Shaping a minibinder against a ricin B lectin domain

The surface covered by the binder consisted mainly of two strands, the loop joining them and a short helix, with acidic and nonpolar side chains mixed across it. It belonged to a ricin B lectin domain-containing protein from Kibdelosporangium phytohabitans. Every structure and outcome here was computed, and nothing was measured.

Target sequence: MAISQVFTSDPNPGGFAEWNHDTNFFKVCDRQNDGYSAEGWVYDVDTGEDIAHLVDPSHGDGCSGTAVPQGNGHRLNLRVCLLRGGNRNFTGARDIGRG

Starting binder, 79 residues: QRLRIRVHTAEFSLRSLRRALRQARGLPPDAPVTRSELMDFLGPFMERMYADDPDYSPTVEPASPTRLRVIIFQRERLA

Co-folded model of the target and the binder:
Amino acid sequence: MAISQVFTSDPNPGGFAEWNHDTNFFKVCDRQNDGYSAEGWVYDVDTGEDIAHLVDPSHGDGCSGTAVPQGNGHRLNLRVCLLRGGNRNFTGARDIGRG
Amino acid sequence: QRLRIRVHTAEFSLRSLRRALRQARGLPPDAPVTRSELMDFLGPFMERMYADDPDYSPTVEPASPTRLRVIIFQRERLA
Repeated sequence: MAISQVFTSDPNPGGFAEWNHDTNFFKVCDRQNDGYSAEGWVYDVDTGEDIAHLVDPSHGDGCSGTAVPQGNGHRLNLRVCLLRGGNRNFTGARDIGRG
Repeated sequence: QRLRIRVHTAEFSLRSLRRALRQARGLPPDAPVTRSELMDFLGPFMERMYADDPDYSPTVEPASPTRLRVIIFQRERLA
């Protein structure tokens, strides 16, 4: 079972995004209970498209997830950031191979 | 017992959904696919994904001219 993760760029990462290569499940998790949310994207590297976007609605410890069938077999880039007051902070990104 | 409703939100590009639907149905890459057809595809797919989990209630709605939104309501029991 293959999982790829990318973390936000803050020193003690407050969030991460994850892709399950077996199920095409995309997950975004907020690891801080301090008023930040986690926001993530799946980019299709082959087409240059933003194919899915996910916001974890809780401002604390939690995850949001969904299957993204559009990513099956495509080269993908995951991105994640922390949201505060509408501003995106500490963006992390990773090429994760095929979905 | 205390209950909480959590709201999870995802947005999908219409272009990528059209490509996925065409591929799933063996259609040509330029086959026309309407927004209504995509919603008819995605809605039941999301419902099936959560069919055995009564605490999750997915819904699909338009988000913009180029995107659909999936909203998932989750009932969560708190200690």

All changes were made in the binder, and each step was compared with the baseline, the best design up to then.

Step 1 changed arginine 6 to lysine in the first strand and methionine 49 to alanine in the second helix. Neither old residue had known contacts, since the starting binder could not be placed reliably. The pair was predicted to boost binding greatly and became the baseline. Lys6 hydrogen-bonded to target Ser58 and the Cys63 backbone, while Ala49 grazed target Ala67. Smaller side chains may have let the binder settle.

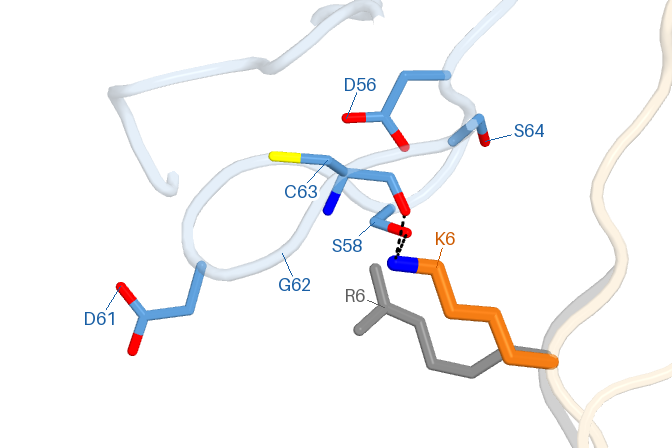
Arginine 6 to lysine near target Ser58 and Cys63, with the old side chain gray, the new one orange and target residues blue. These views use one predicted model apiece and draw its polar contacts as dashes; the discussion ignores those that don't recur across predictions.

Step 2 changed glutamate 11 to lysine and phenylalanine 45 to tyrosine. Glu11, in the first strand, paired its backbone with target His53; Phe45, in the second helix, rested on target Ala67, Val68 and Pro69. Predicted affinity was much lower. Lys11 kept the pairing, as side chains take no part in it, but Tyr45 lost target Val68. A hydroxyl may suit that nonpolar patch poorly.

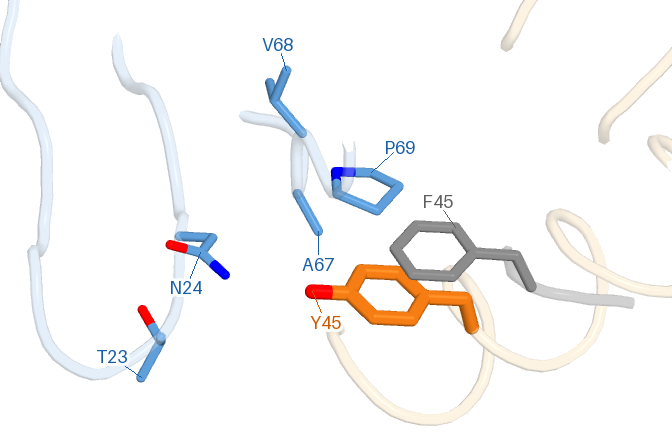
Phenylalanine 45 to tyrosine beside target Ala67, Val68 and Pro69.

Step 3 changed glutamate 11 to aspartate, leucine 17 to threonine and phenylalanine 45 to alanine. Leu17, in the first helix, had only brushed target Pro69, and the others sat as before. The result was about level by the score, so the baseline stayed. Asp11 kept the pairing, Thr17 hydrogen-bonded to target Gln70, and Ala45 scarcely reached Pro69. The new bond perhaps offset lost packing.

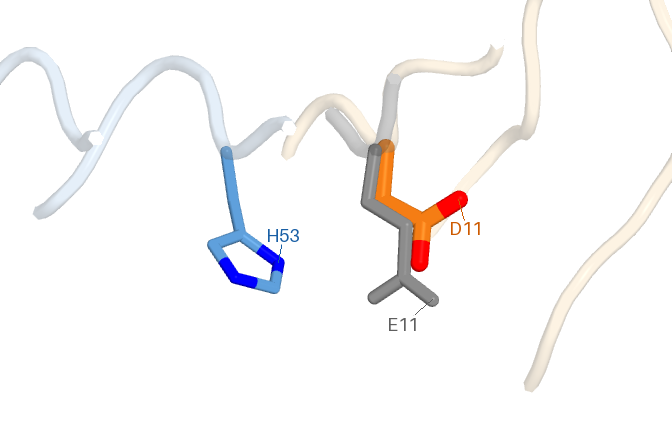
Glutamate 11 to aspartate beside target His53.

Step 4 changed histidine 8 to threonine and methionine 46 to asparagine. His8, in the first strand, lay on target Ser64 and bonded to the Gly65 backbone; Met46, in the second helix, skimmed target Thr66 and Ala67. The design was inferior by the score. Thr8 bonded to Ser64 instead, and Asn46 to Thr66 and the Ala67 backbone. Binder Phe12 left target Val68 and Pro69, which may have outweighed those bonds.

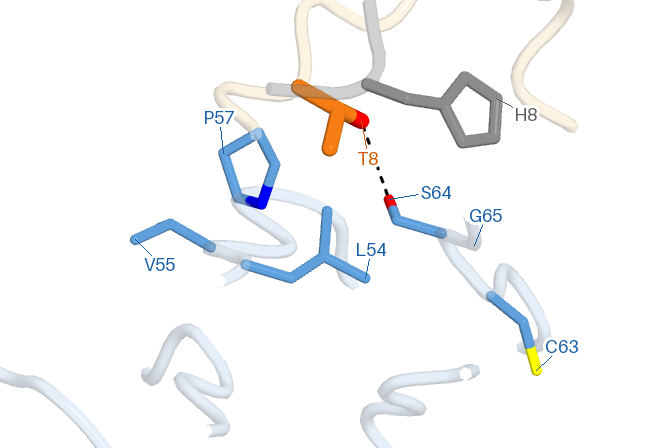
Histidine 8 to threonine near target Leu54, Ser64 and Gly65.

Step 5 changed histidine 8 to threonine, threonine 9 to tyrosine and glutamate 11 to aspartate, all in the first strand. Thr9 had lightly touched target His53, Leu54 and Val55, between His8 on Ser64 and Glu11 on His53. This was predicted to diminish binding sharply. Yet Thr8 bonded to Ser64, Tyr9 paired with the Val55 backbone and Asp11 held His53, so the contacts left the loss unexplained.

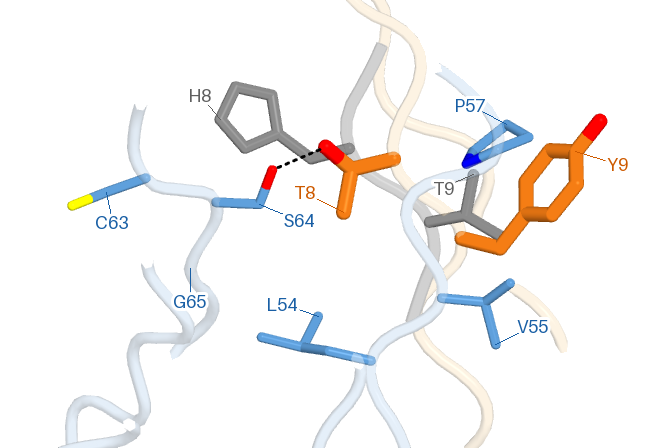
Histidine 8 to threonine and threonine 9 to tyrosine near target Leu54, Val55 and Ser64.

Step 6 changed arginine 15 to threonine, leucine 17 to methionine and leucine 42 to phenylalanine. Arg15, in the first helix, formed a salt bridge with target Glu49, and both leucines grazed target Pro69. Predicted affinity fell steeply. Phe42 packed against Pro69 and Met17 brushed target Gln70, but uncharged Thr15 merely leaned on Glu49. The missing charge pair was a plausible cost.

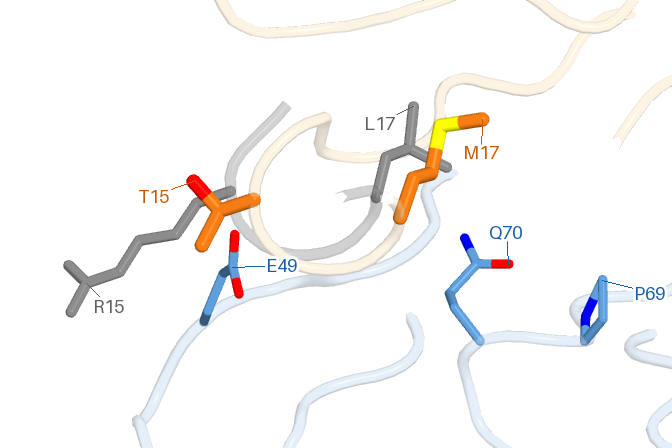
Arginine 15 to threonine and leucine 17 to methionine near target Glu49, Pro69 and Gln70.

Step 7 changed phenylalanine 45 to alanine, methionine 46 to asparagine and aspartate 53 to methionine. Phe45 covered target Ala67 to Pro69, Met46 skimmed Thr66 and Ala67, and binder Asp53, in a loop, had no lasting contact. By the score, this was far inferior. Asn46 made its hydrogen bonds and Met53 stayed clear, but Ala45 only grazed Ala67. Lost nonpolar cover may have mattered, although step 3 had tolerated that alanine.

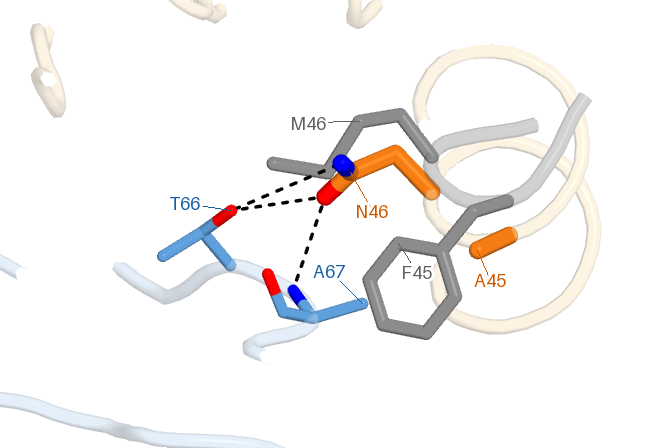
Phenylalanine 45 to alanine and methionine 46 to asparagine near target Thr66 and Ala67, with the old binder laid onto the new pose.

Step 8 changed glutamate 11 to aspartate, leucine 17 to threonine and methionine 46 to asparagine. Glu11 paired with target His53, while Leu17 and Met46 made glancing contacts. Predicted affinity was higher, and all three changes entered the baseline. Asp11 kept the pairing, Thr17 bonded to target Gln70, and Asn46 to target Thr66 and the Ala67 backbone. Each had appeared before without a gain, so the benefit probably came from combining these bonds while keeping binder His8 and Phe45.

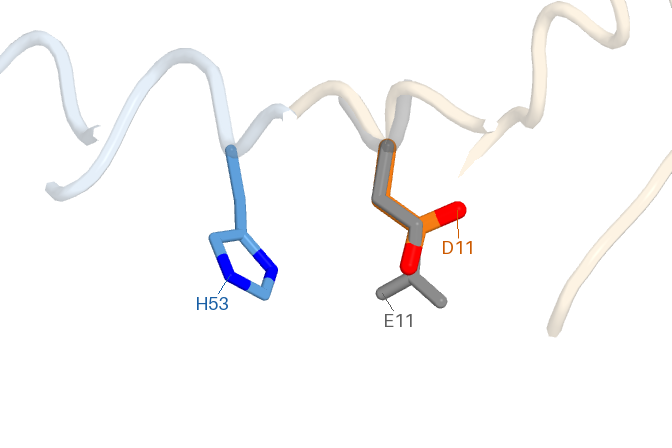
Glutamate 11 to aspartate next to target His53.

Step 9 changed histidine 8 to valine and isoleucine 72 to glutamine. His8 now lay on target Pro57 and bonded to Ser64; Ile72, in the third strand, brushed target Gly65. The changes were predicted to diminish binding greatly. Gln72 remained peripheral, and Val8 packed well but could not hydrogen-bond through its side chain. Binder Thr9 also lost its pairing with target Val55, suggesting a loosened strand.

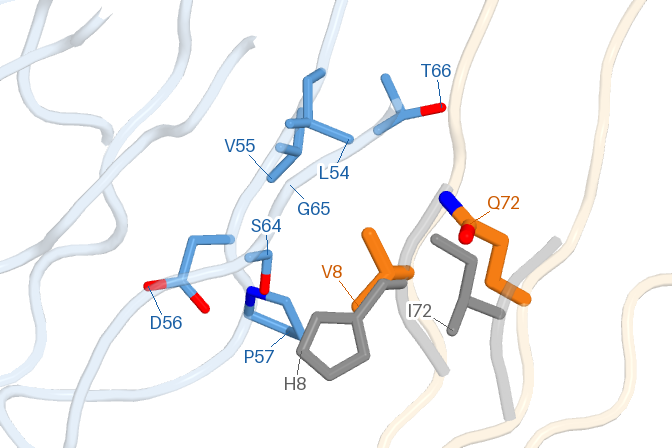
Histidine 8 to valine and isoleucine 72 to glutamine near target Pro57, Ser64 and Gly65.

Step 10 changed aspartate 11 to tyrosine, asparagine 46 to phenylalanine and alanine 49 to lysine. Asp11 paired with target His53, Asn46 bonded to Thr66 and Ala67, and Ala49 sat against target Phe25. Predicted affinity was lower. Tyr11 preserved the pairing, but Phe46 offered only packing on Ala67, and Lys49 hardly met Phe25. Lost hydrogen bonds or a long, charged side chain beside that ring could have been responsible.

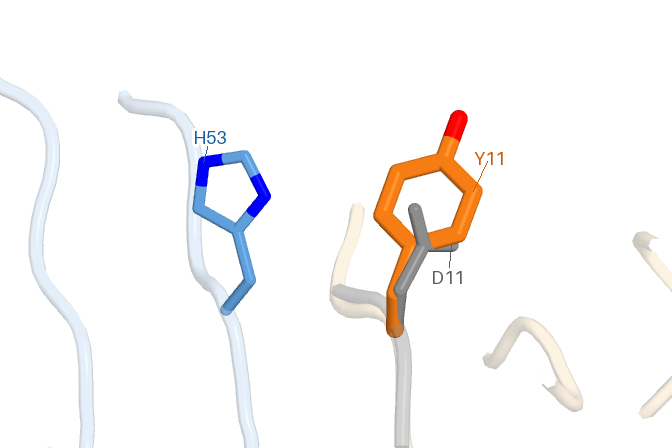
Aspartate 11 to tyrosine beside target His53.

Step 11 changed phenylalanine 12 to leucine and tyrosine 50 to lysine. Phe12, in the first strand, nestled among target Ala52, Thr66, Val68 and Gln70; Tyr50, in the second helix, packed against target Phe25 and bonded to the Gly65 backbone. The variant was much inferior by the score. Leu12 reached only Ala52 and Lys50 held nothing steadily, so both rings had probably filled useful space.

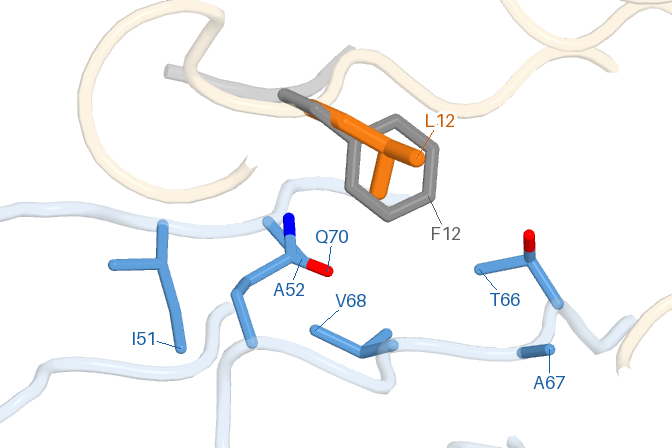
Phenylalanine 12 to leucine among target Ala52, Thr66, Val68 and Gln70.

Step 12 changed alanine 10 to serine, serine 13 to asparagine and asparagine 46 to methionine. Ala10 rested on target Thr66, Ser13 bonded to target Glu49 and the Ile51 backbone, and Asn46 bonded to Thr66 and Ala67. Predicted affinity was far lower. Ser10 stayed on Thr66, but Asn13 lost Glu49 and Met46 merely packed on Ala67. Short, well-placed polar groups seemed to count here.

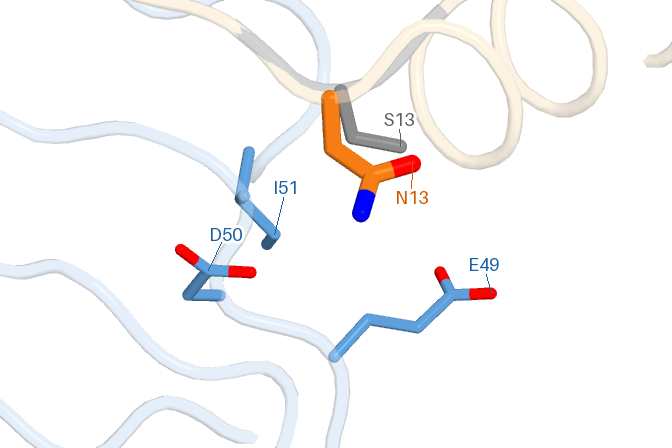
Serine 13 to asparagine near target Glu49 and Ile51.

Step 13 changed phenylalanine 12 to tyrosine, tyrosine 50 to tryptophan and arginine 67 to tyrosine. The rings sat as before, and Arg67, in the third strand, formed a salt bridge and a hydrogen bond with target Asp50. Together these were predicted to diminish binding severely. Tyr12 gained hydrogen bonds but left target Ala52, Trp50 lost the bond to Gly65, and Tyr67 disengaged. The broken salt bridge was one likely cause.

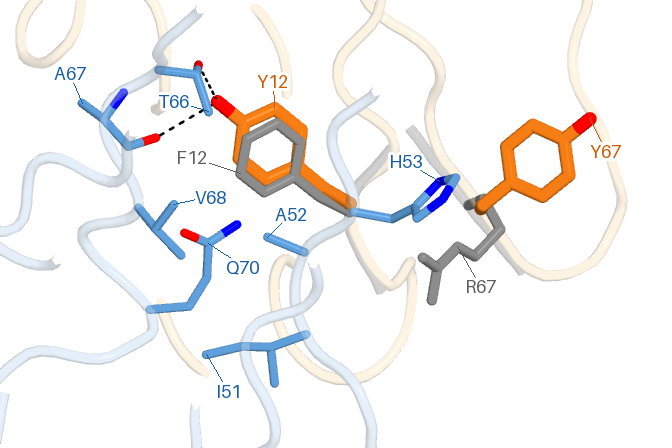
Phenylalanine 12 to tyrosine and arginine 67 to tyrosine, with target Ala52, Thr66 and Val68.

Step 14 changed histidine 8 to aspartate, serine 16 to asparagine and phenylalanine 45 to tryptophan. His8 touched target Pro57 and Ser64, Ser16 in the first helix touched target Ile51 and Gln70, and Phe45 lay on Pro69. The score rated this far inferior. Trp45 kept Pro69 and Asn16 bonded to target Glu49, but binder Ser13 lost its bonds. Asp8 sat close to target Asp56, probably causing repulsion.

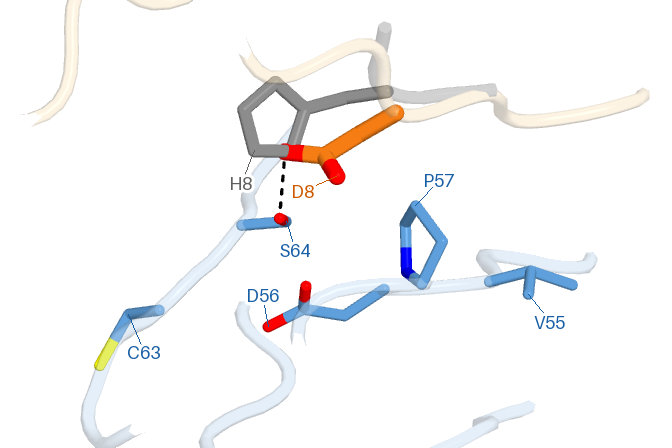
Histidine 8 to aspartate near target Asp56, Pro57 and Ser64.

Step 15 changed histidine 8 to tryptophan and phenylalanine 45 to alanine, replacing the rings on target Ser64 and Pro69. Predicted affinity dropped a long way. Trp8 spread onto target Leu54 and bonded to the Gly65 backbone rather than Ser64, while Ala45 still touched Pro69. These contacts gave no clear explanation.

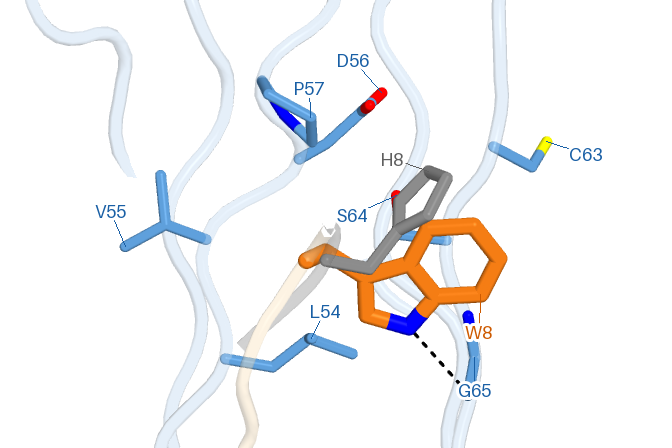
Histidine 8 to tryptophan near target Leu54, Pro57, Ser64 and Gly65.

Step 16 changed leucine 42 to tyrosine, phenylalanine 45 to tyrosine and arginine 67 to glutamine. The first two packed against target Pro69, and Arg67 held target Asp50. This set was predicted to diminish binding markedly. Both tyrosines stayed on Pro69, but neutral Gln67 let go, and binder Thr9 lost its pairing with target Val55. As in step 13, the lost charge may have contributed.

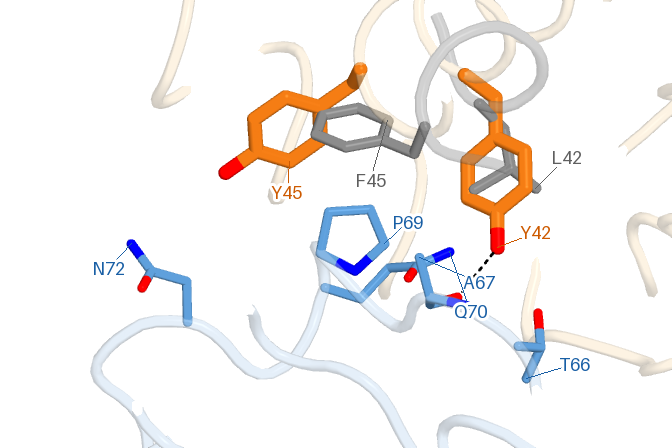
Phenylalanine 45 to tyrosine and leucine 42 to tyrosine around target Pro69.

The best design came from step 8 and carried Lys6, Asp11, Thr17, Asn46 and Ala49. It had a confidently modelled interface and was far superior to the start by the score.

Final binder: QRLRIKVHTADFSLRSTRRALRQARGLPPDAPVTRSELMDFLGPFNERAYADDPDYSPTVEPASPTRLRVIIFQRERLA

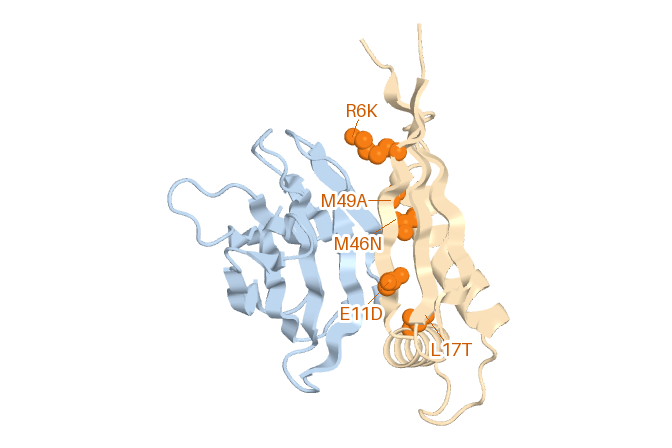
The final complex, target pale blue and binder pale orange, with side chains that differ from the start as orange spheres.

The predictions favored a binder strand pairing through positions 9, 11 and 13 with target Val55, His53 and Ile51. Along it they favored Lys6 reaching target Ser58, His8 at Ser64, Phe12 over Ala52 and Val68, and Ser13 at Glu49. In the binder's helices, they favored small polar Thr17 and Asn46 facing target Gln70 and Thr66, nonpolar Leu42 and Phe45 on target Pro69, and little Ala49 with aromatic Tyr50 against target Phe25. Binder Arg19 and Arg67 supplied positive charge for target Asp44 and Asp50, with Arg15 beside Glu49.

Because changes always came in groups, no single one was proven decisive. Still, the predictions argued against replacing binder His8 or Phe12, putting an acid near target Asp56, adding hydroxyls or bulk over target Pro69, and removing the positive charge at binder positions 15 or 67.